The target is a bacterial protein annotated as Pathogenicity locus, or possibly one domain of it.

Target sequence: MESDLRQIPGVGKAVEADLHGMGIHRVEELVGQDPEELYDRLMLEQGAYVDRCMLYVFRCAVYYAEGGREPEKLRWWNWKDSKTP

Starting nanobody, numbered sequentially along the chain: EVQLVESGGGVVQPGGSLRLSCAASGFTFSRSFMYWYRQAAGIERELIASISSRGSTKYVDSVKGRFTISRDNSENTMYLQMNSLRAEDTGLYYCAKLRRRLGLLRGRPIEELFVWGQGTLVTVSS

Modelled complex:
């Protein structure tokens, strides 16, 4: 199957490879995924801390996969943390 | 609290089959990646398979084609079907879930990154 992951804003060649390493090969496989789980899994796979921007990319990617198309929400940097927990 | 309870381990001859179960509670199972690890005597725990919330799977090469991970989100249960078992598959098998917010755990041992079950023993003896 051809990968459609590169259609997602913020998903280039490197992010596509990261998703492939987690067993995710198509946009539809991101529907219902928890972006925090994706980020944590990536850190497990790499054995190292991953820049928090990747969490923002995953938030945007899940939004896109679930049908979201609002222009501001397709800018992955807009998914940064907005409040202290 | 997060709880994971493995079952289904036992003694089997080489070439045999076993099916392990992991009953999960205390978290949103349907949104979590789930993991099977195993540990042989005197060796560190080894990741052998993982499954995403949607069912995407990955396996370590030594078990590909012999082991199948699966999940039933309606029953909060993960499974590991093990076929063509070999002596080197002997060990304690653990169900695992990643702890949240791993970004602050840089440099920590792998064992501290997961919530673990108690393990179920699989013995493959000739």
């Amino acid at each position: 199957m051809e990968s459609d992951l590169r259609q997602i804003p913020g998903v280039g060649k490197a992010v596509e490879a990261d998703l492939h390493g987690m067993g995710i090969h198509r946009v539809e496989e991101l529907v219902g995924q928890d972006p925090e789980e994706l980020y944590d899994r990536l850190m497990l796979e790499q054995g190292a801390y991953v820049d928090r921007c990747m969490l923002y990319v995953f938030r945007c990617a899940v939004y896109y996969a679930e049908g979201g198309r609002e222009p501001e929400k397709l800018r992955w940097w807009n998914w940064k943390d907005s409040k202290t927990p | 609290e997060v709880q994971l309870v493995e079952s289904g381990g036992g003694v089997v001859q080489p070439g045999g089959s076993l099916r392990l179960s992991c009953a999960a509670s205390g978290f949103t199972f349907s949104r979590s990646f789930m993991y099977w690890y195993r540990q042989a005597a005197g060796i560190e725990r080894e990741l052998i398979a993982s499954i995403s919330s949607r069912g995407s799977t990955k396996y370590v090469d030594s078990v590909k084609g012999r082991f199948t991970i699966s999940r039933d989100n309606s029953e909060n249960t993960m499974y590991l079907q093990m076929n063509s078992l070999r002596a080197e598959d002997t060990g304690l098998y653990y169900c695992a879930k990643l702890r949240r917010r791993l970004g602050l755990l840089r440099g920590r041992p792998i064992e501290e990154l997961f919530v673990w079950g108690q393990g179920t023993l699989v013995t493959v003896s000739s």

All structures and binding effects here are computed estimates that await experimental confirmation.

Is predicted binding lower or higher after the binder edit Phe33→Leu, in CDR1? Lower. An aromatic ring gives way to a smaller aliphatic side chain, but neither design is placed reliably on the target, so contacts cannot explain the drop. The starting design remains the reference, the best so far, on which each edit is made.

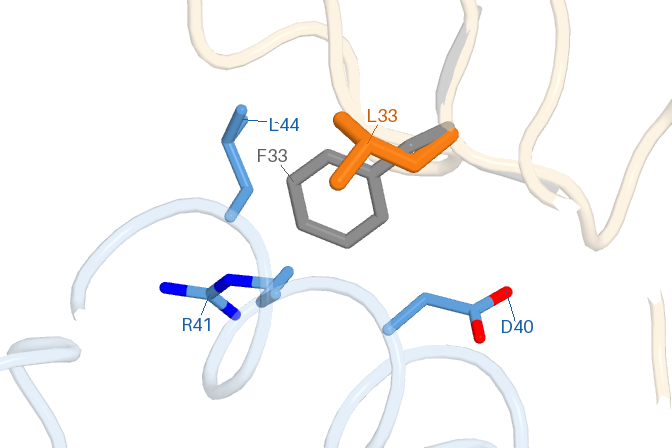
Phe33→Leu near target Asp40, Arg41 and Leu44, with the old side chain overlaid in gray, the new one orange and target residues blue. The close-ups each come from a single predicted structure, whose polar contacts are dashed; a bond that most other predictions lack is treated as absent in the text.

What does Ser53→Arg, in CDR2, do to predicted affinity? It reduces it. A small hydroxyl side chain becomes long and positive. With no trustworthy pose for either design, the cause stays open.

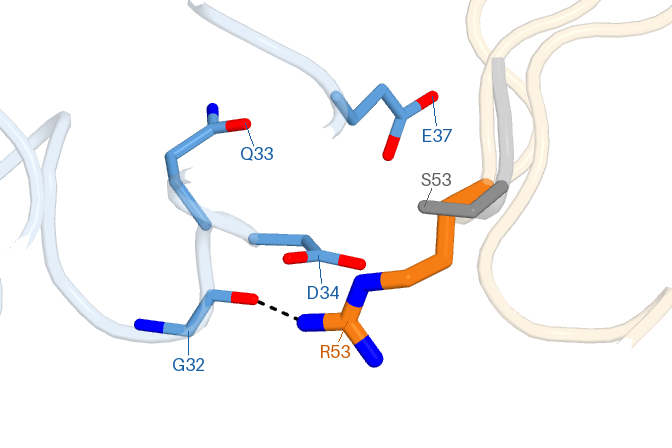
Ser53→Arg near target Gln33, Asp34 and Glu37, with the old binder laid onto the new pose.

Does Arg54→Gly, in CDR2, compromise modelled recognition of the target? Yes, it does. Glycine removes a charge and loosens the backbone, but both poses are too uncertain to show whether either change matters.

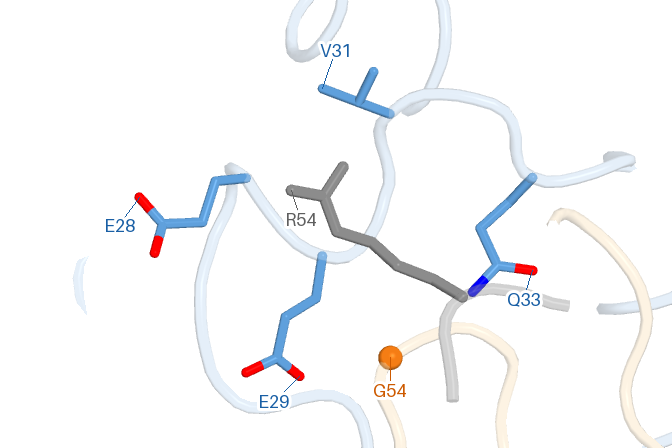
Arg54→Gly with target Glu28, Glu29, Val31 and Gln33.

Is computed binding diminished by Ser32→His, in CDR1? Yes, it is diminished. Histidine needs more room than serine, though without a settled pose no particular clash can be blamed.

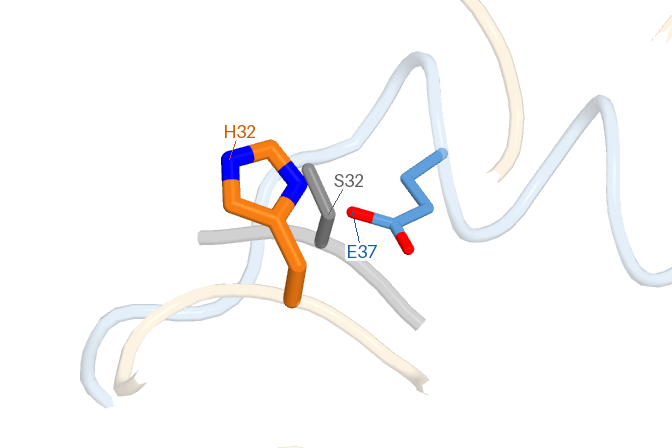
Ser32→His with target Glu37.

Would you say Ser56→Asp, in CDR2, hurts or helps predicted binding? It hurts. The edit adds a negative charge whose partners are unknown, since the binder still has no dependable placement. The starting design is still the reference.

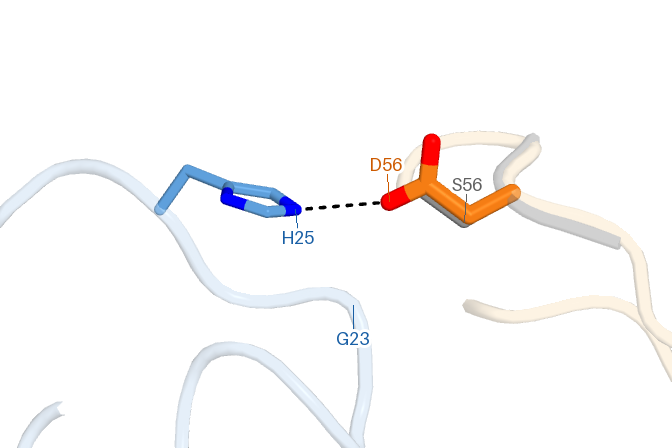
Ser56→Asp near target Gly23 and His25, with the old binder laid onto the new pose.

Is predicted binding lower or higher after Gly103→Glu, in CDR3? Much higher, and the binder now takes a well-defined pose. Where glycine has no side chain to offer, Glu103 forms a salt bridge with target Arg52 and rests against target Met43 and Tyr49. These contacts plausibly anchor the loop, outweighing repulsion from the target's nearby Glu36 and Asp40. This design becomes the reference.

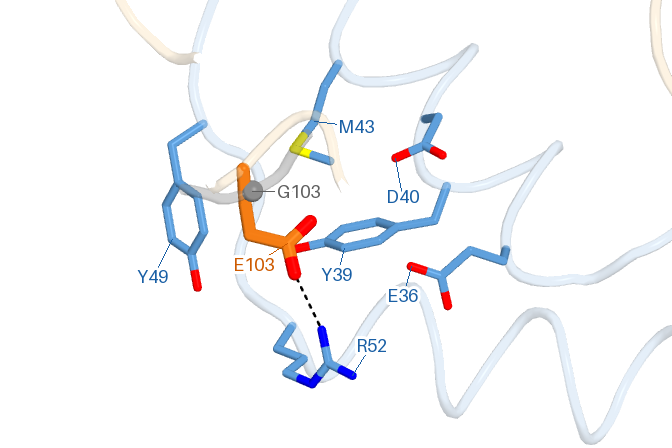
Gly103→Glu with target Glu36, Asp40, Met43, Tyr49 and Arg52.

What does Ser56→His, in CDR2, do to expected affinity? It reduces it sharply. Serine hydrogen-bonds to target Glu29, whereas histidine lies against target Gly23. The binder also loses the Phe33 backbone bond to target Glu37, the Ser52 bond to target Gln33 and the Arg54 contact with target Val31. Binder Tyr35 gains a hydrogen bond to target Arg41, and binder Lys58 pairs with target Glu45 while approaching the like charge of Arg41. The larger ring seems to shift the binder into a poorer fit.

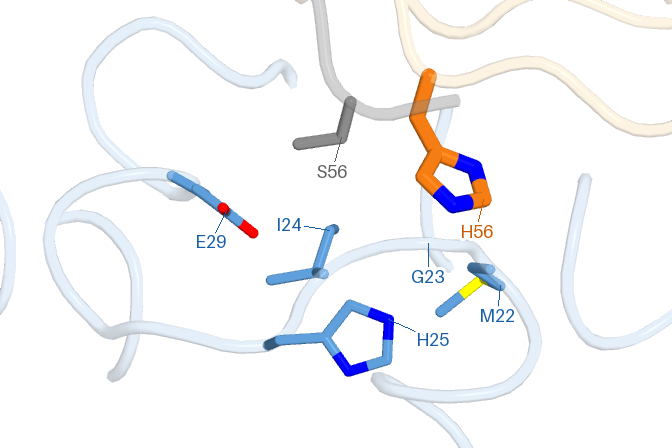
Ser56→His with target Gly23, Ile24 and Glu29.

Does Ser32→Asp, in CDR1, compromise modelled recognition? Yes, severely. Ser32 hydrogen-bonds to target Glu37, and with aspartate the binder can no longer be placed reliably. Setting one carboxylate beside another probably turns an attraction into a repulsion.

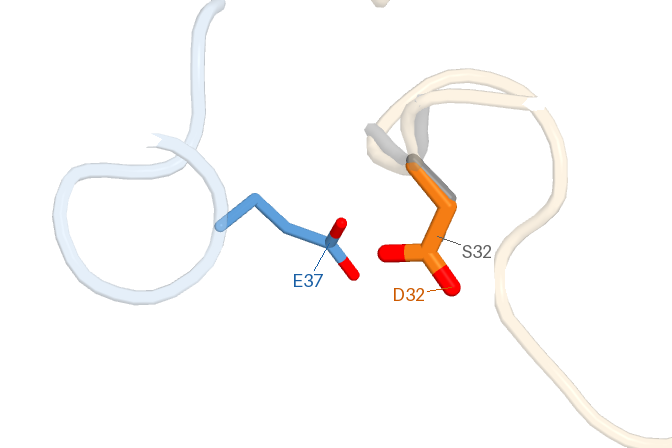
Ser32→Asp near target Glu37, with the variant laid onto the earlier pose.

Is computed binding diminished by Phe33→Tyr, in CDR1? Yes, greatly. Phenylalanine nestles among target Met22, Leu38 and Arg41. Tyrosine keeps the backbone bond to target Glu37 and the contact with Arg41, but loses the two hydrophobic partners, suggesting that this spot has little tolerance for a hydroxyl. Binder Ser32 and Ser50 also lose their hydrogen bonds, and target Arg41 meets binder Leu98 instead of Tyr35.

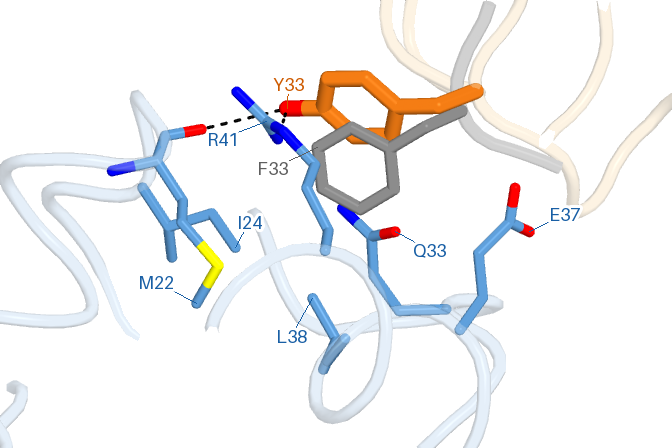
Phe33→Tyr with target Met22, Glu37, Leu38 and Arg41.

Does Ser50→Val, in CDR2, hurt or help predicted binding? It hurts. Serine's hydroxyl hydrogen-bonds to target Arg41, while valine can only lean against it. Losing that bond is the likely cost, even though binder Arg100 turns its contact with target Glu36 into a salt bridge.

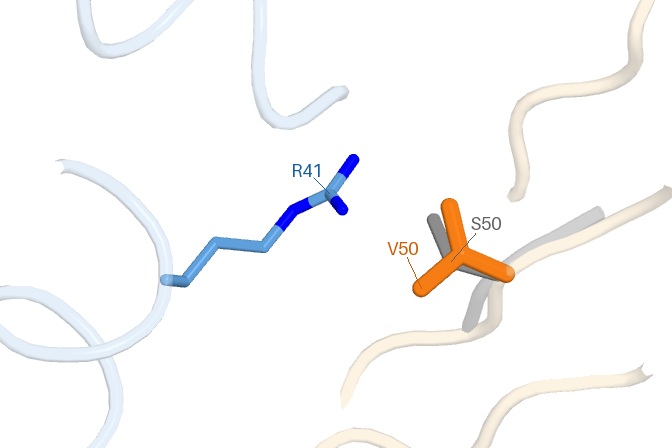
Ser50→Val with target Arg41.

Is predicted binding lower or higher after Phe33→Asp, in CDR1? Far lower. The ring that meets target Met22, Leu38 and Arg41 is gone, and the pose becomes uncertain. A short, charged side chain is presumably costly to bury on this largely nonpolar patch, especially near target Glu37.

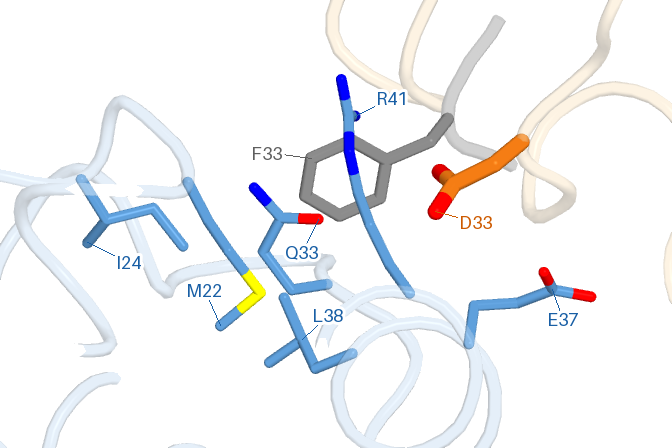
Phe33→Asp with target Met22, Glu37, Leu38 and Arg41.

What does Leu98→Lys, in CDR3, do to expected affinity? It reduces it steeply. Leucine lies against target Asp40 and Leu44, whereas the lysine design finds no convincing pose. Asp40 might look like a partner for lysine, but the position appears to need hydrophobic packing more than charge.

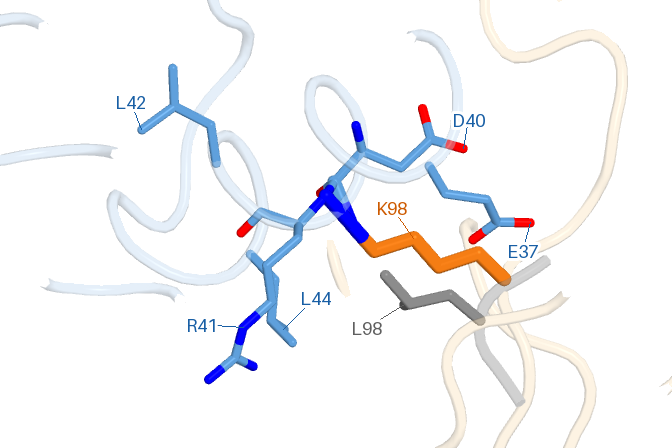
Leu98→Lys with target Asp40, Arg41 and Leu44.

Does Arg101→Gly, in CDR3, compromise modelled recognition? Yes, badly. Although close to the positive target Arg52, arginine makes a salt bridge with target Glu36 and a backbone hydrogen bond to target Asp40. Glycine only grazes Asp40, and binder Phe33 loses its backbone bond too. Binder Arg100 takes over the pairing with Glu36, which apparently cannot make up for the lost bonds and a floppier loop.

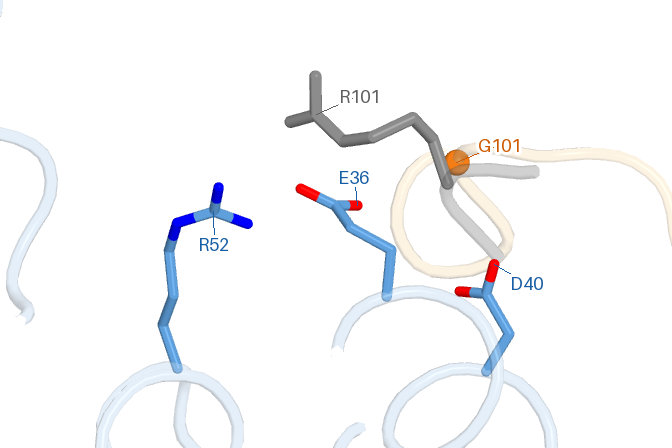
Arg101→Gly with target Glu36, Asp40 and Arg52.

Is computed binding diminished by Ser53→Gly, in CDR2? No, it is greatly enhanced. Serine hydrogen-bonds to target Gln33, and glycine reaches the same residue through its backbone. Binder Ser52 gives up its own bond to Gln33, while binder Phe33 gains packing against target Glu37. Removing the side chain may let the loop sit more snugly. This design, carrying Glu103 and Gly53, becomes the reference.

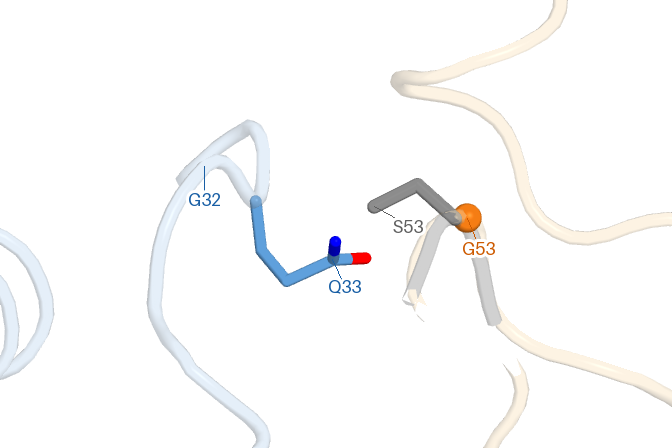
Ser53→Gly with target Gly32 and Gln33.

Would you say Arg31→Trp, in CDR1, hurts or helps predicted binding? It hurts. Arginine lies along target Asp34 and forms a salt bridge with it, whereas tryptophan merely brushes target Gly32, Gln33, Asp34 and Glu37. Binder Phe33 also loses its hold on Glu37. Binder Arg54 gains a backbone bond to Gln33, and binder Arg101 pairs with target Glu36, though binder Glu103 nears that same acid. The missing charge pair at position 31 probably contributes to the net loss.

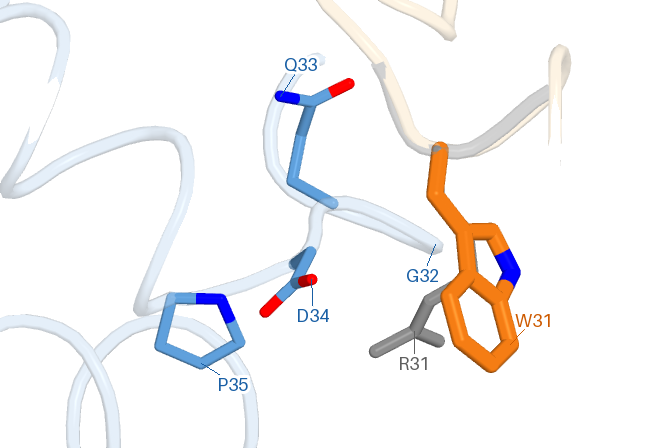
Arg31→Trp with target Gly32, Gln33 and Asp34.

Is predicted binding lower or higher after Arg106→Gln, in CDR3? Neither; it is essentially the same. Both side chains rest on target Tyr49, and glutamine adds a hydrogen bond to its backbone. That bond may do little more than replace one with water, and the reference keeps arginine.

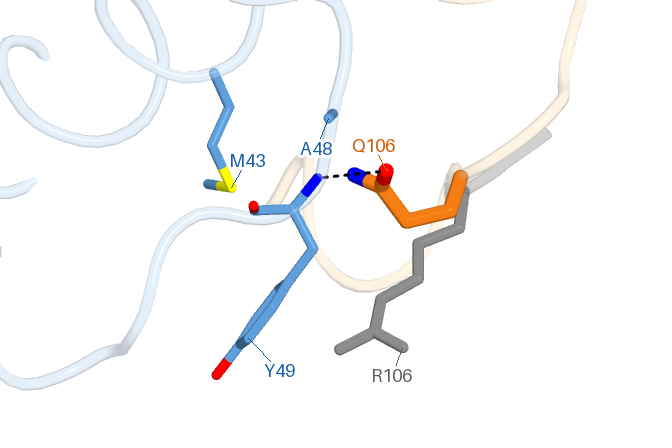
Arg106→Gln with target Met43, Ala48 and Tyr49.

What does Arg106→Glu do to expected affinity? It leaves it about where it is. The charge reverses and the contact with target Tyr49 dwindles to a light touch, which suggests that this CDR3 side chain contributes little. The reference is unchanged.

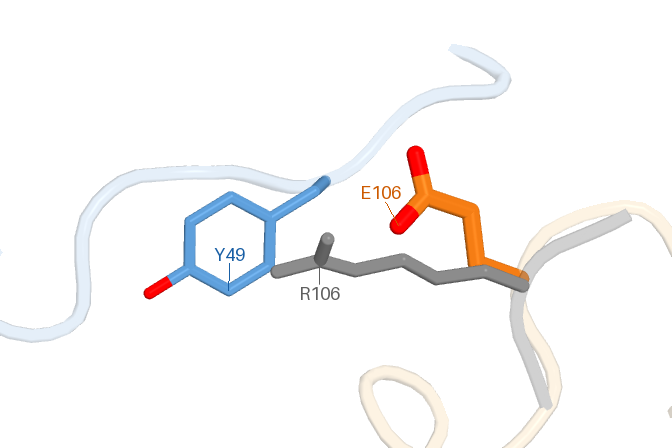
Arg106→Glu with target Tyr49.

Does Ser52→Tyr, in CDR2, compromise modelled recognition? Yes, it does. Serine scarcely reaches target Gln33, while tyrosine presses against target Ile24, Gln33 and Leu38. Binder Tyr35, Lys58 and Arg101 also gain polar contacts with target Arg41, Gly21 and Glu36, respectively. However, the binder loses the Arg31 salt bridge to target Asp34 and the Gly53 backbone bond to Gln33, which seem to be worth more than the additions.

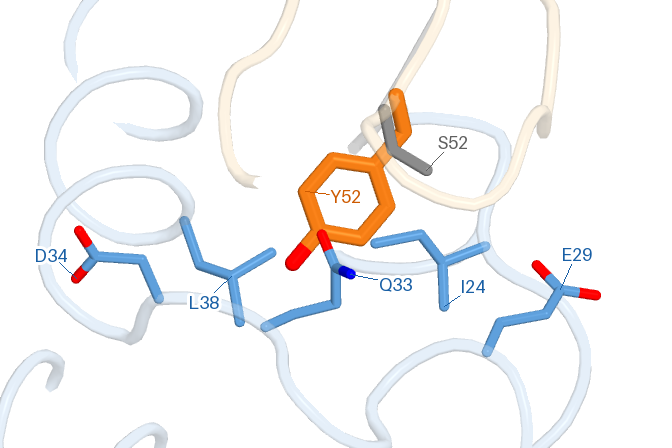
Ser52→Tyr with target Ile24, Gln33, Asp34 and Leu38.

Is computed binding diminished by Arg31→Tyr, in CDR1? Yes, by a wide margin. Tyrosine settles against target Gly32, giving up arginine's salt bridge with target Asp34, and binder Phe33 loses both its backbone bond and its packing with target Glu37. Tryptophan brings the same losses, pointing to a preference for positive charge here, though the contacts do not clearly explain why tyrosine fares worse.

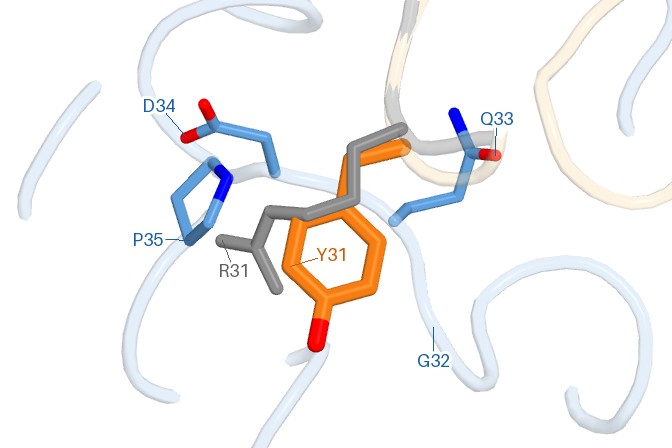
Arg31→Tyr with target Gly32, Gln33 and Asp34.

The best design overall carries Gly103→Glu and Ser53→Gly. It has a confidently modelled interface and is predicted to bind far better than the starting nanobody.

Final sequence: EVQLVESGGGVVQPGGSLRLSCAASGFTFSRSFMYWYRQAAGIERELIASISGRGSTKYVDSVKGRFTISRDNSENTMYLQMNSLRAEDTGLYYCAKLRRRLELLRGRPIEELFVWGQGTLVTVSS

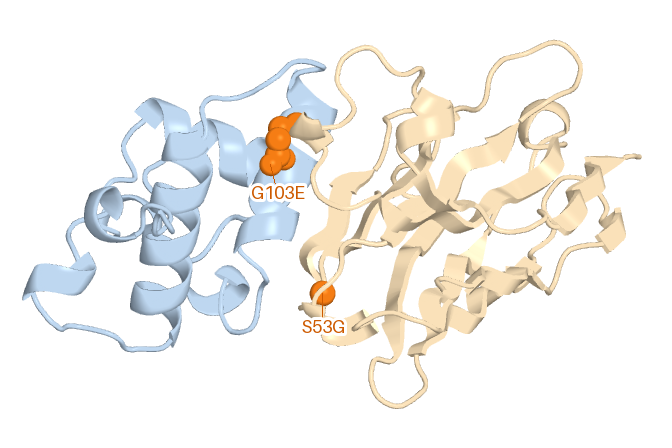
The whole final complex, with the target pale blue, the binder pale orange and the edited positions 53 and 103 as orange spheres.

For this target, the predictions favor a binder that matches charges locally. Binder Arg31, Lys97 and Arg100 meet the acidic patch of target Asp34 and Glu37, while a glutamate at binder position 103 answers target Arg52. Arginine is also strongly preferred to glycine at position 101. The hydrophobic side chains to keep are binder Phe33, against target Met22 and Leu38, and binder Leu98, against target Leu44. Binder Tyr35, Leu102 and Phe114 also touch Leu44, though no edit tests them.

Around these, the predictions favor small binder residues: glycine at 53, serine at 52, and serines at 32, 50 and 56 to hydrogen-bond with target Glu37, Arg41 and Glu29. Position 106 accepts arginine, glutamine or glutamate about equally. The edits to avoid, on these predictions, are a hydroxyl or an acid at 33, lysine at 98, an acid at 32, valine at 50, and rings at 31, 52 or 56, where new contacts come at the expense of existing ones.